# Nanobody design against a mycobacterial DUF6966 protein

The target is a DUF6966 domain-containing protein from Mycobacterium sp. 852002-51163_SCH5372311.

Target sequence: MINAMQTDGTGRDRDVEVPPDLLSALNALIERLPAIDVGTGWTDGERWAARLTASRRRIARGDPYGVNDLLAAFGGMGSFSDLYLDDDLDGLRSRVAAIAYETARRLGIQA

Starting nanobody, numbered sequentially along its chain: EVQLVESGGGLVQPGGSLRLSCAASGFDIMFYSMSWVRQAPGKGLEWVSYISALSGTTNYADSVKGRFTISRDNSKNTLYLQMNSLRAEDTASYYCARIYLNILSLGVWGQGTLVTVSS

Structure prediction before any mutation:
């Protein structure tokens, strides 16, 4: 985990620290999501992979609200949380949510 | 290993109140959408209420809006349904469920708790 806080006399803060575990779990989840579309004719896996990739890109750039953007995918009826996933992928989804939630809480940016 | 156990049902007069509880084990309720579903004697399943993962956004069937409130206590891993202004037509077995919206899914369901609203 890299914390890049820097103050240069102008008051500008460093980039927000995000744990490597979050990005690792998120990468693994995104890679596996398109596979759930095989044989079904549904595009839910690809669509959610793209949505989560957008959040990952913001987090990787040090956007302080990238984690909040990720968490927004889990909220509300019809959200990512409402998509059926097999046990292994469901566990990975739950792990991503838990790490993201705790990260947002630690950084003081909870929704 | 994943289990849902409902409680709090019973006999109540019209206009009365009951609070149903659903104790979850084997998963963290905060990270899943949860629903209450009911089945009146001899009838099909009727969705009652929904609470989303994380944010806790709620939705209700028109038949119960304003009378029922879904909530959860994440520290106790428990889902609730507060039922007020009960009517005879609310008589049913009430189930909590972790259900999915894609058309090929089956949810995790409890055994149900019977609510009887009668004079």
């Amino acid at each position: 985990m890299i914390n890049a806080m820097q103050t240069d006399g102008t008051g500008r803060d460093r980039d927000v620290e995000v744990p490597p575990d979050l990005l690792s779990a998120l990468n693994a989840l995104i890679e596996r999501l398109p596979a759930i579309d095989v044989g079904t004719g549904w595009t839910d896996g690809e669509r959610w992979a793209a949505r989560l990739t957008a959040s990952r890109r913001r987090i990787a750039r040090g956007d302080p609200y990238g984690v909040n953007d990720l968490l927004a995918a889990f909220g509300g009826m019809g959200s990512f949380s409402d998509l059926y996933l097999d046990d292994d992928l469901d566990g990975l989804r739950s792990r991503v949510a838990a790490i993201a939630y705790e990260t947002a809480r630690r950084l003081g940016i909870q929704a | 290993e994943v289990q849902l156990v409902e409680s709090g049902g019973g006999l109540v007069q019209p206009g009365g109140s009951l609070r149903l509880s659903c104790a979850a084990s084997g998963f963290d309720i905060m990270f899943y959408s949860m629903s209450w579903v009911r089945q009146a004697p001899g009838k099909g399943l009727e969705w009652v209420s929904y609470i989303s993962a994380l944010s806790g956004t709620t939705n209700y069937a028109d038949s119960v809006k304003g009378r029922f409130t879904i909530s959860r206590d994440n520290s106790k891993n428990t889902l609730y349904l507060q039922m007020n202004s009960l009517r005879a037509e609310d008589t049913a077995s009430y189930y909590c469920a972790r259900i999915y919206l894609n058309i090929l899914s089956l949810g995790v369901w409890g055994q149900g708790t019977l609510v009887t609203v009668s004079s």

All structures and binding effects here are computed predictions, not laboratory measurements.

## CDR1 and the region around target D82 and D90

Round 1 makes the replacement F31L in the binder's CDR1, where phenylalanine rests against target A97 and A98. Predicted affinity is higher, and this design becomes the running best. Leucine keeps both contacts, while binder Y100 now reaches target D82 and binder I103 reaches target Y84. A smaller hydrophobic side chain may sit more easily against these helical alanines, letting CDR3 settle closer.

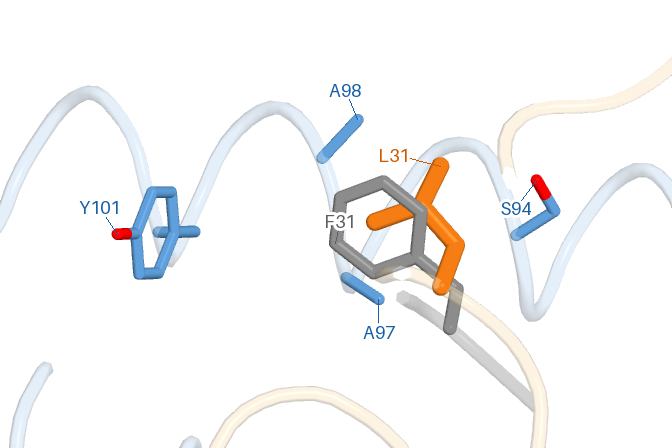
F31L near target S94, A97, A98 and Y101, with the old side chain gray, the new one orange and target residues blue. Here and below, any dashes link polar atoms that lie close in one sampled model; only those that persist from model to model count as bonds in the text.

Round 2 combines Y32H, R98N and Y100V. Binder Y32 hydrogen-bonds to target D90 and touches S94, binder R98 forms a salt bridge with that same aspartate, and binder Y100 lies against target D82, L83 and Y84. The combination is expected to reduce affinity sharply and is dropped. No reliable complex emerges. Disturbing both partners of D90 while removing an aromatic ring could explain this, but the effects cannot be separated.

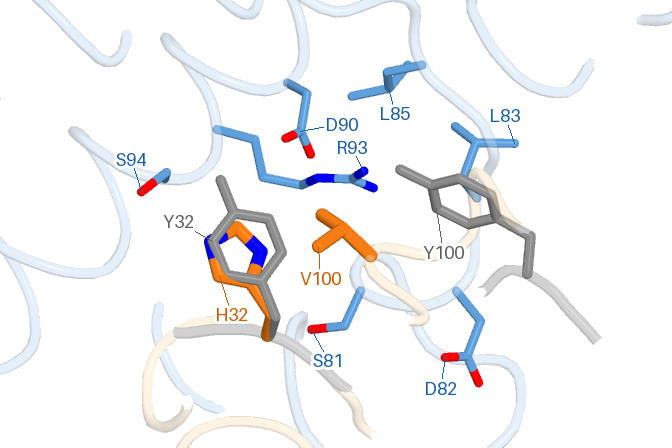
Y100V and Y32H, overlaid on the earlier pose, near target D82, L83, D90 and S94.

Round 3 pairs L31V with Y100L, changing the binder residues that cover target A97 and A98 and target D82 to Y84, respectively. Predicted affinity is much lower, so neither is kept. The binding mode becomes uncertain, perhaps because valine has less reach or because leucine lacks tyrosine's broad face.

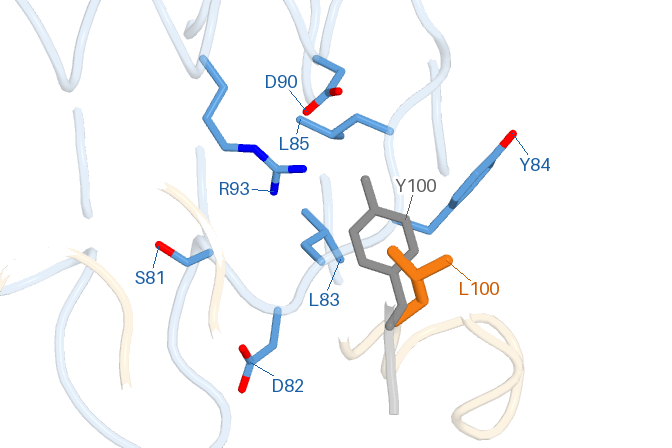
Y100L beside target D82, L83 and Y84.

Round 4 tries L31A and Y50R. Binder L31 meets the two target alanines, while Y50 in CDR2 lies along target G76, M77 and D82, hydrogen-bonding to the G76 backbone and to D82. The pair is expected to reduce affinity greatly and is discarded. It yields no dependable pose. Arginine could in principle pair with D82, but would not reproduce the ring's fit, and alanine gives up hydrophobic surface.

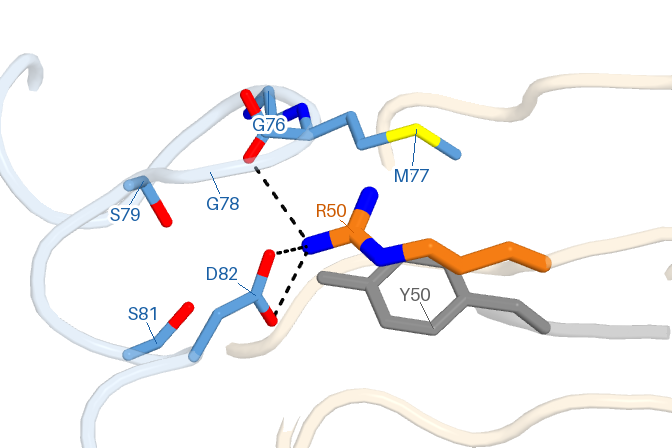
Y50R beside target G76, M77 and D82.

## CDR2 and the target helices

Round 5 tests L54I, at a binder leucine touching target F74, A97 and Y101. Predicted affinity is about the same, and the running best stands. Isoleucine retains F74 and trades the other contacts for target L71, apparently an even exchange within one hydrophobic patch.

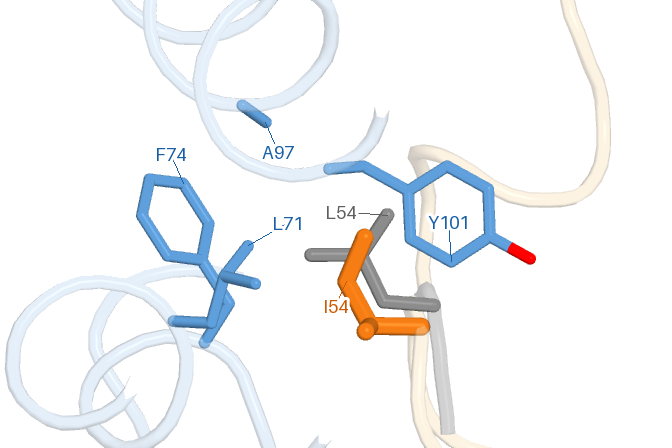
L54I among target L71, F74, A97 and Y101.

Round 6 introduces S55R, T57Q and I103R. Binder S55 only grazes target G75, T57 has no stable partner, and I103 in CDR3 leans on target Y84. Together they are expected to enhance affinity, and all are carried forward. R55 hydrogen-bonds to target N68 and touches A111, Q57 meets target G75, and R103 stays against Y84. The longer CDR2 side chains plausibly extend the interface, though no single replacement can be credited.

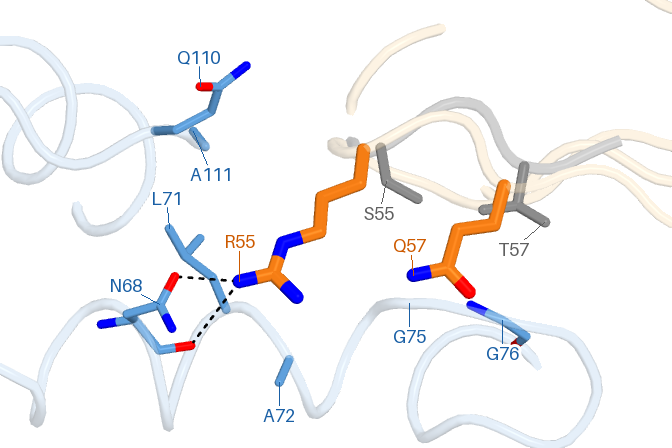
S55R and T57Q near target N68, G75 and A111.

Round 7 applies L31F, restoring the original ring where binder leucine contacts target A97 and A98. Predicted affinity is far lower, and leucine stays. The model cannot place this variant convincingly. The direction agrees with round 1, and the larger effect suggests that the altered interface has less room for phenylalanine than the starting one.

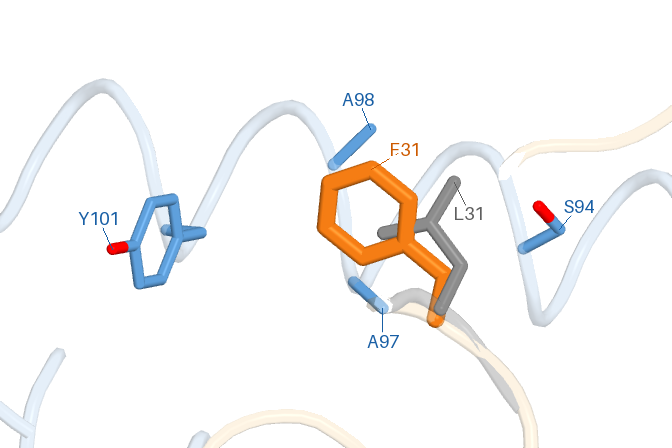
L31F facing target S94, A97, A98 and Y101.

## CDR3 and the neighboring loops

Round 8 combines M30F, R55T and L101R. Binder M30 touches target Y101, and R55 engages target N68 and A111. Binder L101 lies against target M77 and D82, with a backbone-to-backbone hydrogen bond to the latter. The set is expected to reduce affinity substantially and is left behind. With no trustworthy pose, the cause could be added bulk at 30 or 101, or lost reach at 55.

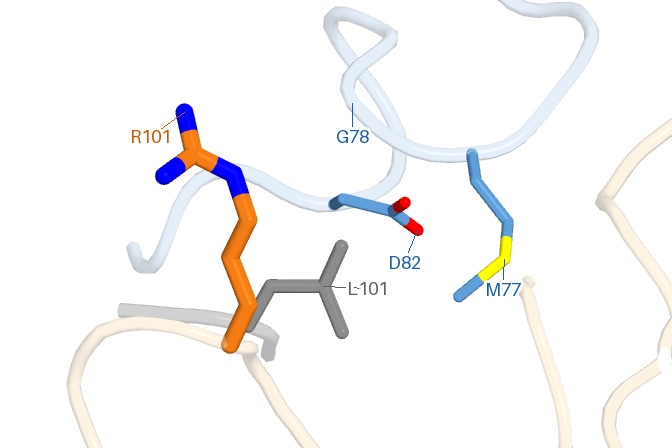
L101R near target M77, G78 and D82.

Round 9 revisits L54I, now with L101G. Binder L54 contacts target F74, A97 and Y101, and binder L101 contacts target M77 and D82. Predicted affinity is higher, and both enter the running best. I54 touches target L71, F74 and Y101, while G101 still hydrogen-bonds to D82 through its backbone. Binder Y32, S52 and N102 gain contacts with target S94, G76 and M77, respectively, and binder R103 leaves Y84. Glycine may let the loop nestle closer. The neutral result for L54I in round 5 fits that reading, but the background has changed and L101G is not tested alone.

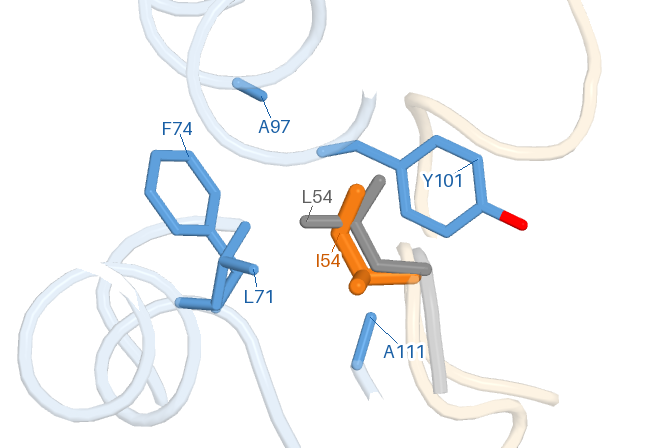
L54I among target L71, F74, A97 and Y101.

Round 10 makes L106S, where the binder's CDR3 leucine rests on target Y84. This is expected to reduce affinity markedly, so leucine remains. Serine still touches Y84 and binder R103 returns to it, while binder Y32 shifts from target S94 toward D90. Binder S33 and Y50, however, both lose their hydrogen bonds to target D82. Leucine's hydrophobic bulk probably helps hold the binder in position for those bonds.

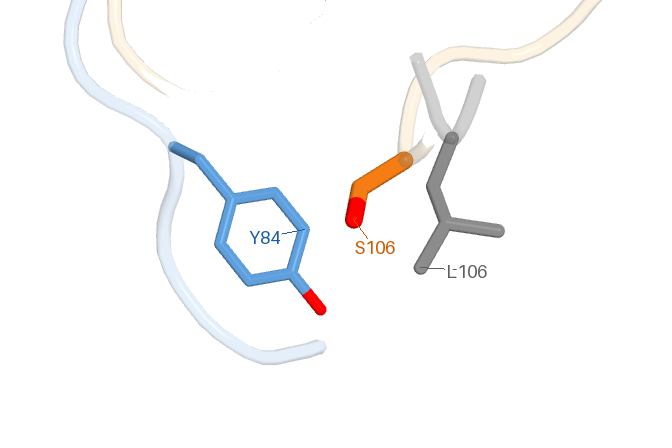
L106S next to target Y84.

Round 11 pairs M30I with R103P. Binder M30 meets target Y101, and R103 now hydrogen-bonds to the backbone of target D82. Predicted affinity is much lower, and the pair is set aside. No credible complex is obtained. Proline cannot donate a hydrogen bond and restricts the loop, though isoleucine's branching at 30 might also matter.

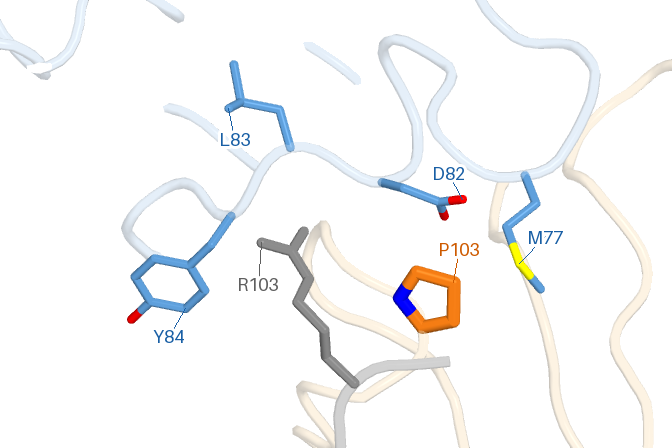
R103P, overlaid on the earlier pose, near target M77, D82 and Y84.

Round 12 tries S52T and Y100W. Binder S52 sits against target G75 and G76, and Y100 spans target D82 to Y84. These replacements are expected to reduce affinity considerably and are not retained. The pose is unresolved. Both add volume against target loops, so crowding at either site is plausible.

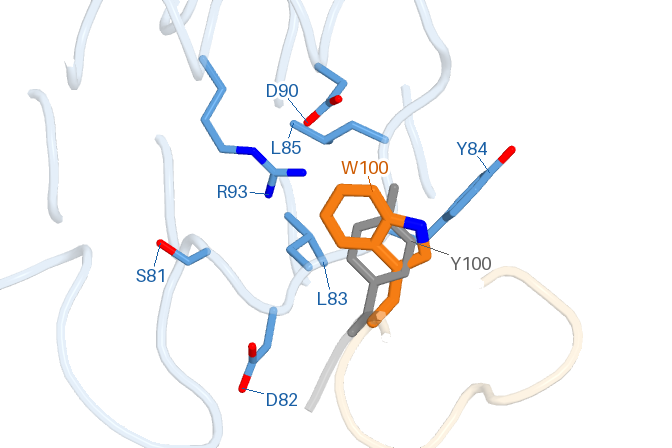
Y100W beside target D82, L83 and Y84.

## The patch around target Y101

Round 13 tests M30L, at the binder methionine lying against target Y101. The replacement is expected to enhance affinity and joins the running best. Leucine touches the same ring, so the contacts do not explain the gain. Its lower flexibility may make it less costly to hold in place.

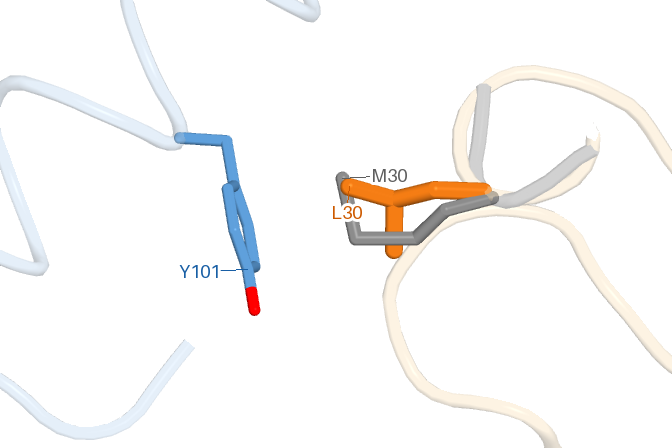
M30L against target Y101.

Round 14 changes that same contact with target Y101 through L30F. Predicted affinity is far lower, and L30 is kept. Phenylalanine still meets Y101, but binder Y32 loses its hydrogen bond to target D90, and binder I54 loses target L71. The larger ring seems to push neighboring residues out of position.

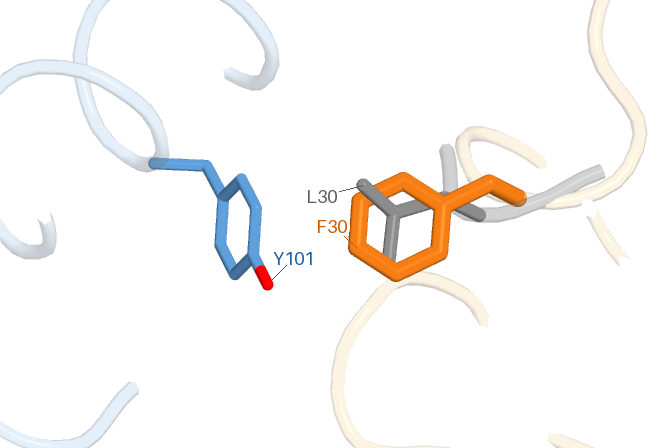
L30F against target Y101.

Round 15 combines I54L, I99R and L106R. Binder I54 touches target L71, F74 and Y101, I99 just brushes target D82, and L106 rests on target Y84. The combination is expected to reduce affinity strongly and is not adopted. L54 swaps L71 for target A97, and R106 stays on Y84. R99 forms a salt bridge with target D90 and a hydrogen bond to the S81 backbone, but lies close to the target's positively charged R93. Binder Y32 gains a hydrogen bond to target S94, while binder Y50 loses one to the M77 backbone, and binder S52 and Y100 lose contact with target G76 and D82, respectively. Repulsion and a disturbed fit may outweigh the new bonds.

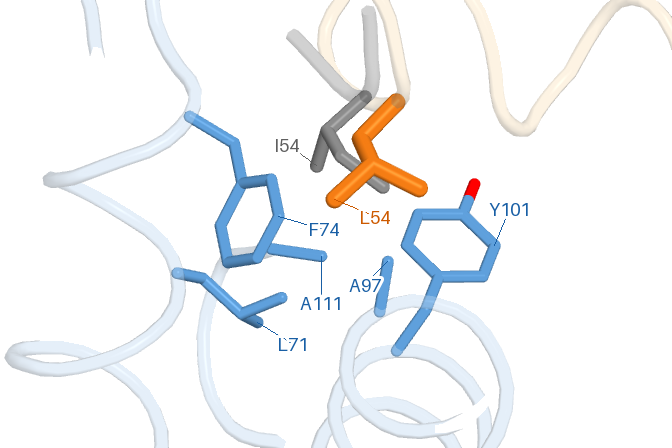
I54L among target L71, F74, A97 and Y101.

## CDR3 and the target aspartates

Round 16 makes G101H, where the binder glycine's backbone hydrogen-bonds to target D82. Predicted affinity is much lower, so glycine stays. Histidine touches target M77, but that backbone bond disappears, as do the bonds from binder S33 and Y50 to D82. Leucine was accommodated here earlier, so the ring's shape or polarity may matter as much as its size.

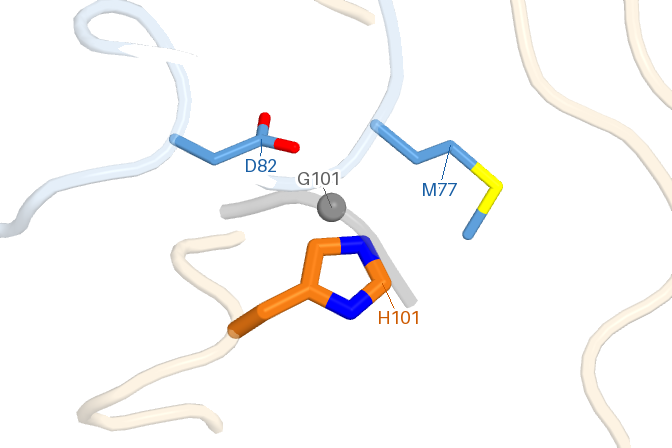
G101H near target M77 and D82, with the old binder overlaid on the new pose.

Round 17 tests R98V, at a binder arginine now only lightly touching target D90. It is expected to reduce affinity severely, and arginine is retained. The model finds no convincing pose, which so slight a contact does not explain. R98 may offer longer-range attraction to D90 or support the base of CDR3.

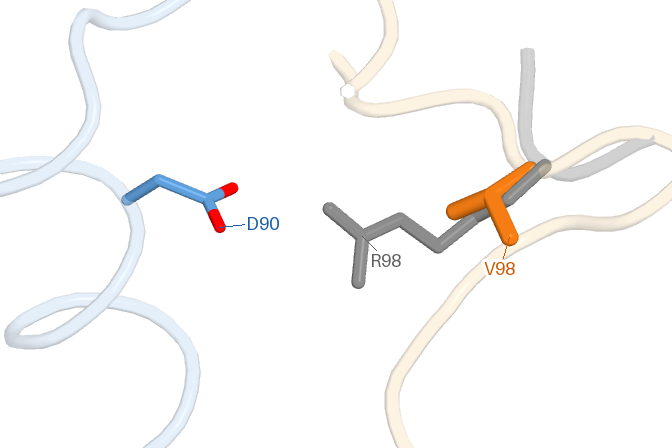
R98V, overlaid on the earlier pose, near target D90.

## The whole interface

The best design overall comes from round 13 and carries M30L, F31L, L54I, S55R, T57Q, L101G and I103R. Its predicted affinity is far higher than that of the starting nanobody, and its complex is modelled with confidence.

Final sequence: EVQLVESGGGLVQPGGSLRLSCAASGFDILLYSMSWVRQAPGKGLEWVSYISAIRGQTNYADSVKGRFTISRDNSKNTLYLQMNSLRAEDTASYYCARIYGNRLSLGVWGQGTLVTVSS

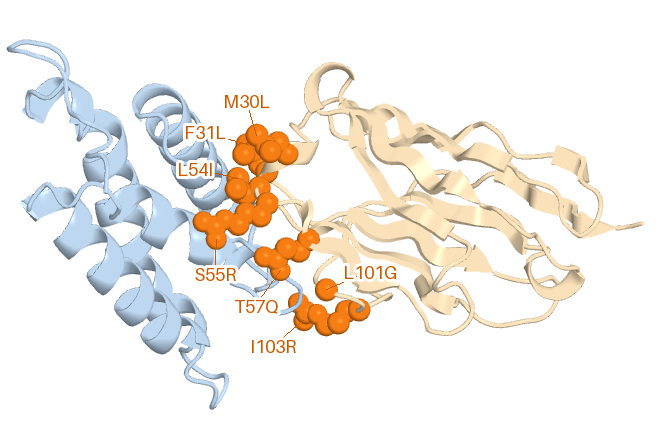
The final complex, with the target pale blue, the binder pale orange and side chains that differ from the start shown as orange spheres.

The predictions favor medium-sized aliphatic side chains against the target's helices: leucine at binder 30 for target Y101, leucine at binder 31 for target S94, A97 and A98, and isoleucine or leucine at binder 54 for the patch around target F74. Phenylalanine is disfavored at both 30 and 31.

Target D82 is the polar center, hydrogen-bonded by binder S33, Y50, G101 and R103. The favored design keeps binder Y32 and R98 near target D90, Y50 along target G76 and M77, and Y100 and a hydrophobic L106 against target Y84. Long polar residues at binder 55 and 57 reach target N68 and the glycine loop, although they are favored only as part of a combination.

The predictions argue against histidine at binder 101, serine at 106 and valine at 98. They also suggest caution with added bulk against the target loops, or with a positive charge near target R93. A new contact appears to be worth little if it unsettles the existing bonds around D82 and D90.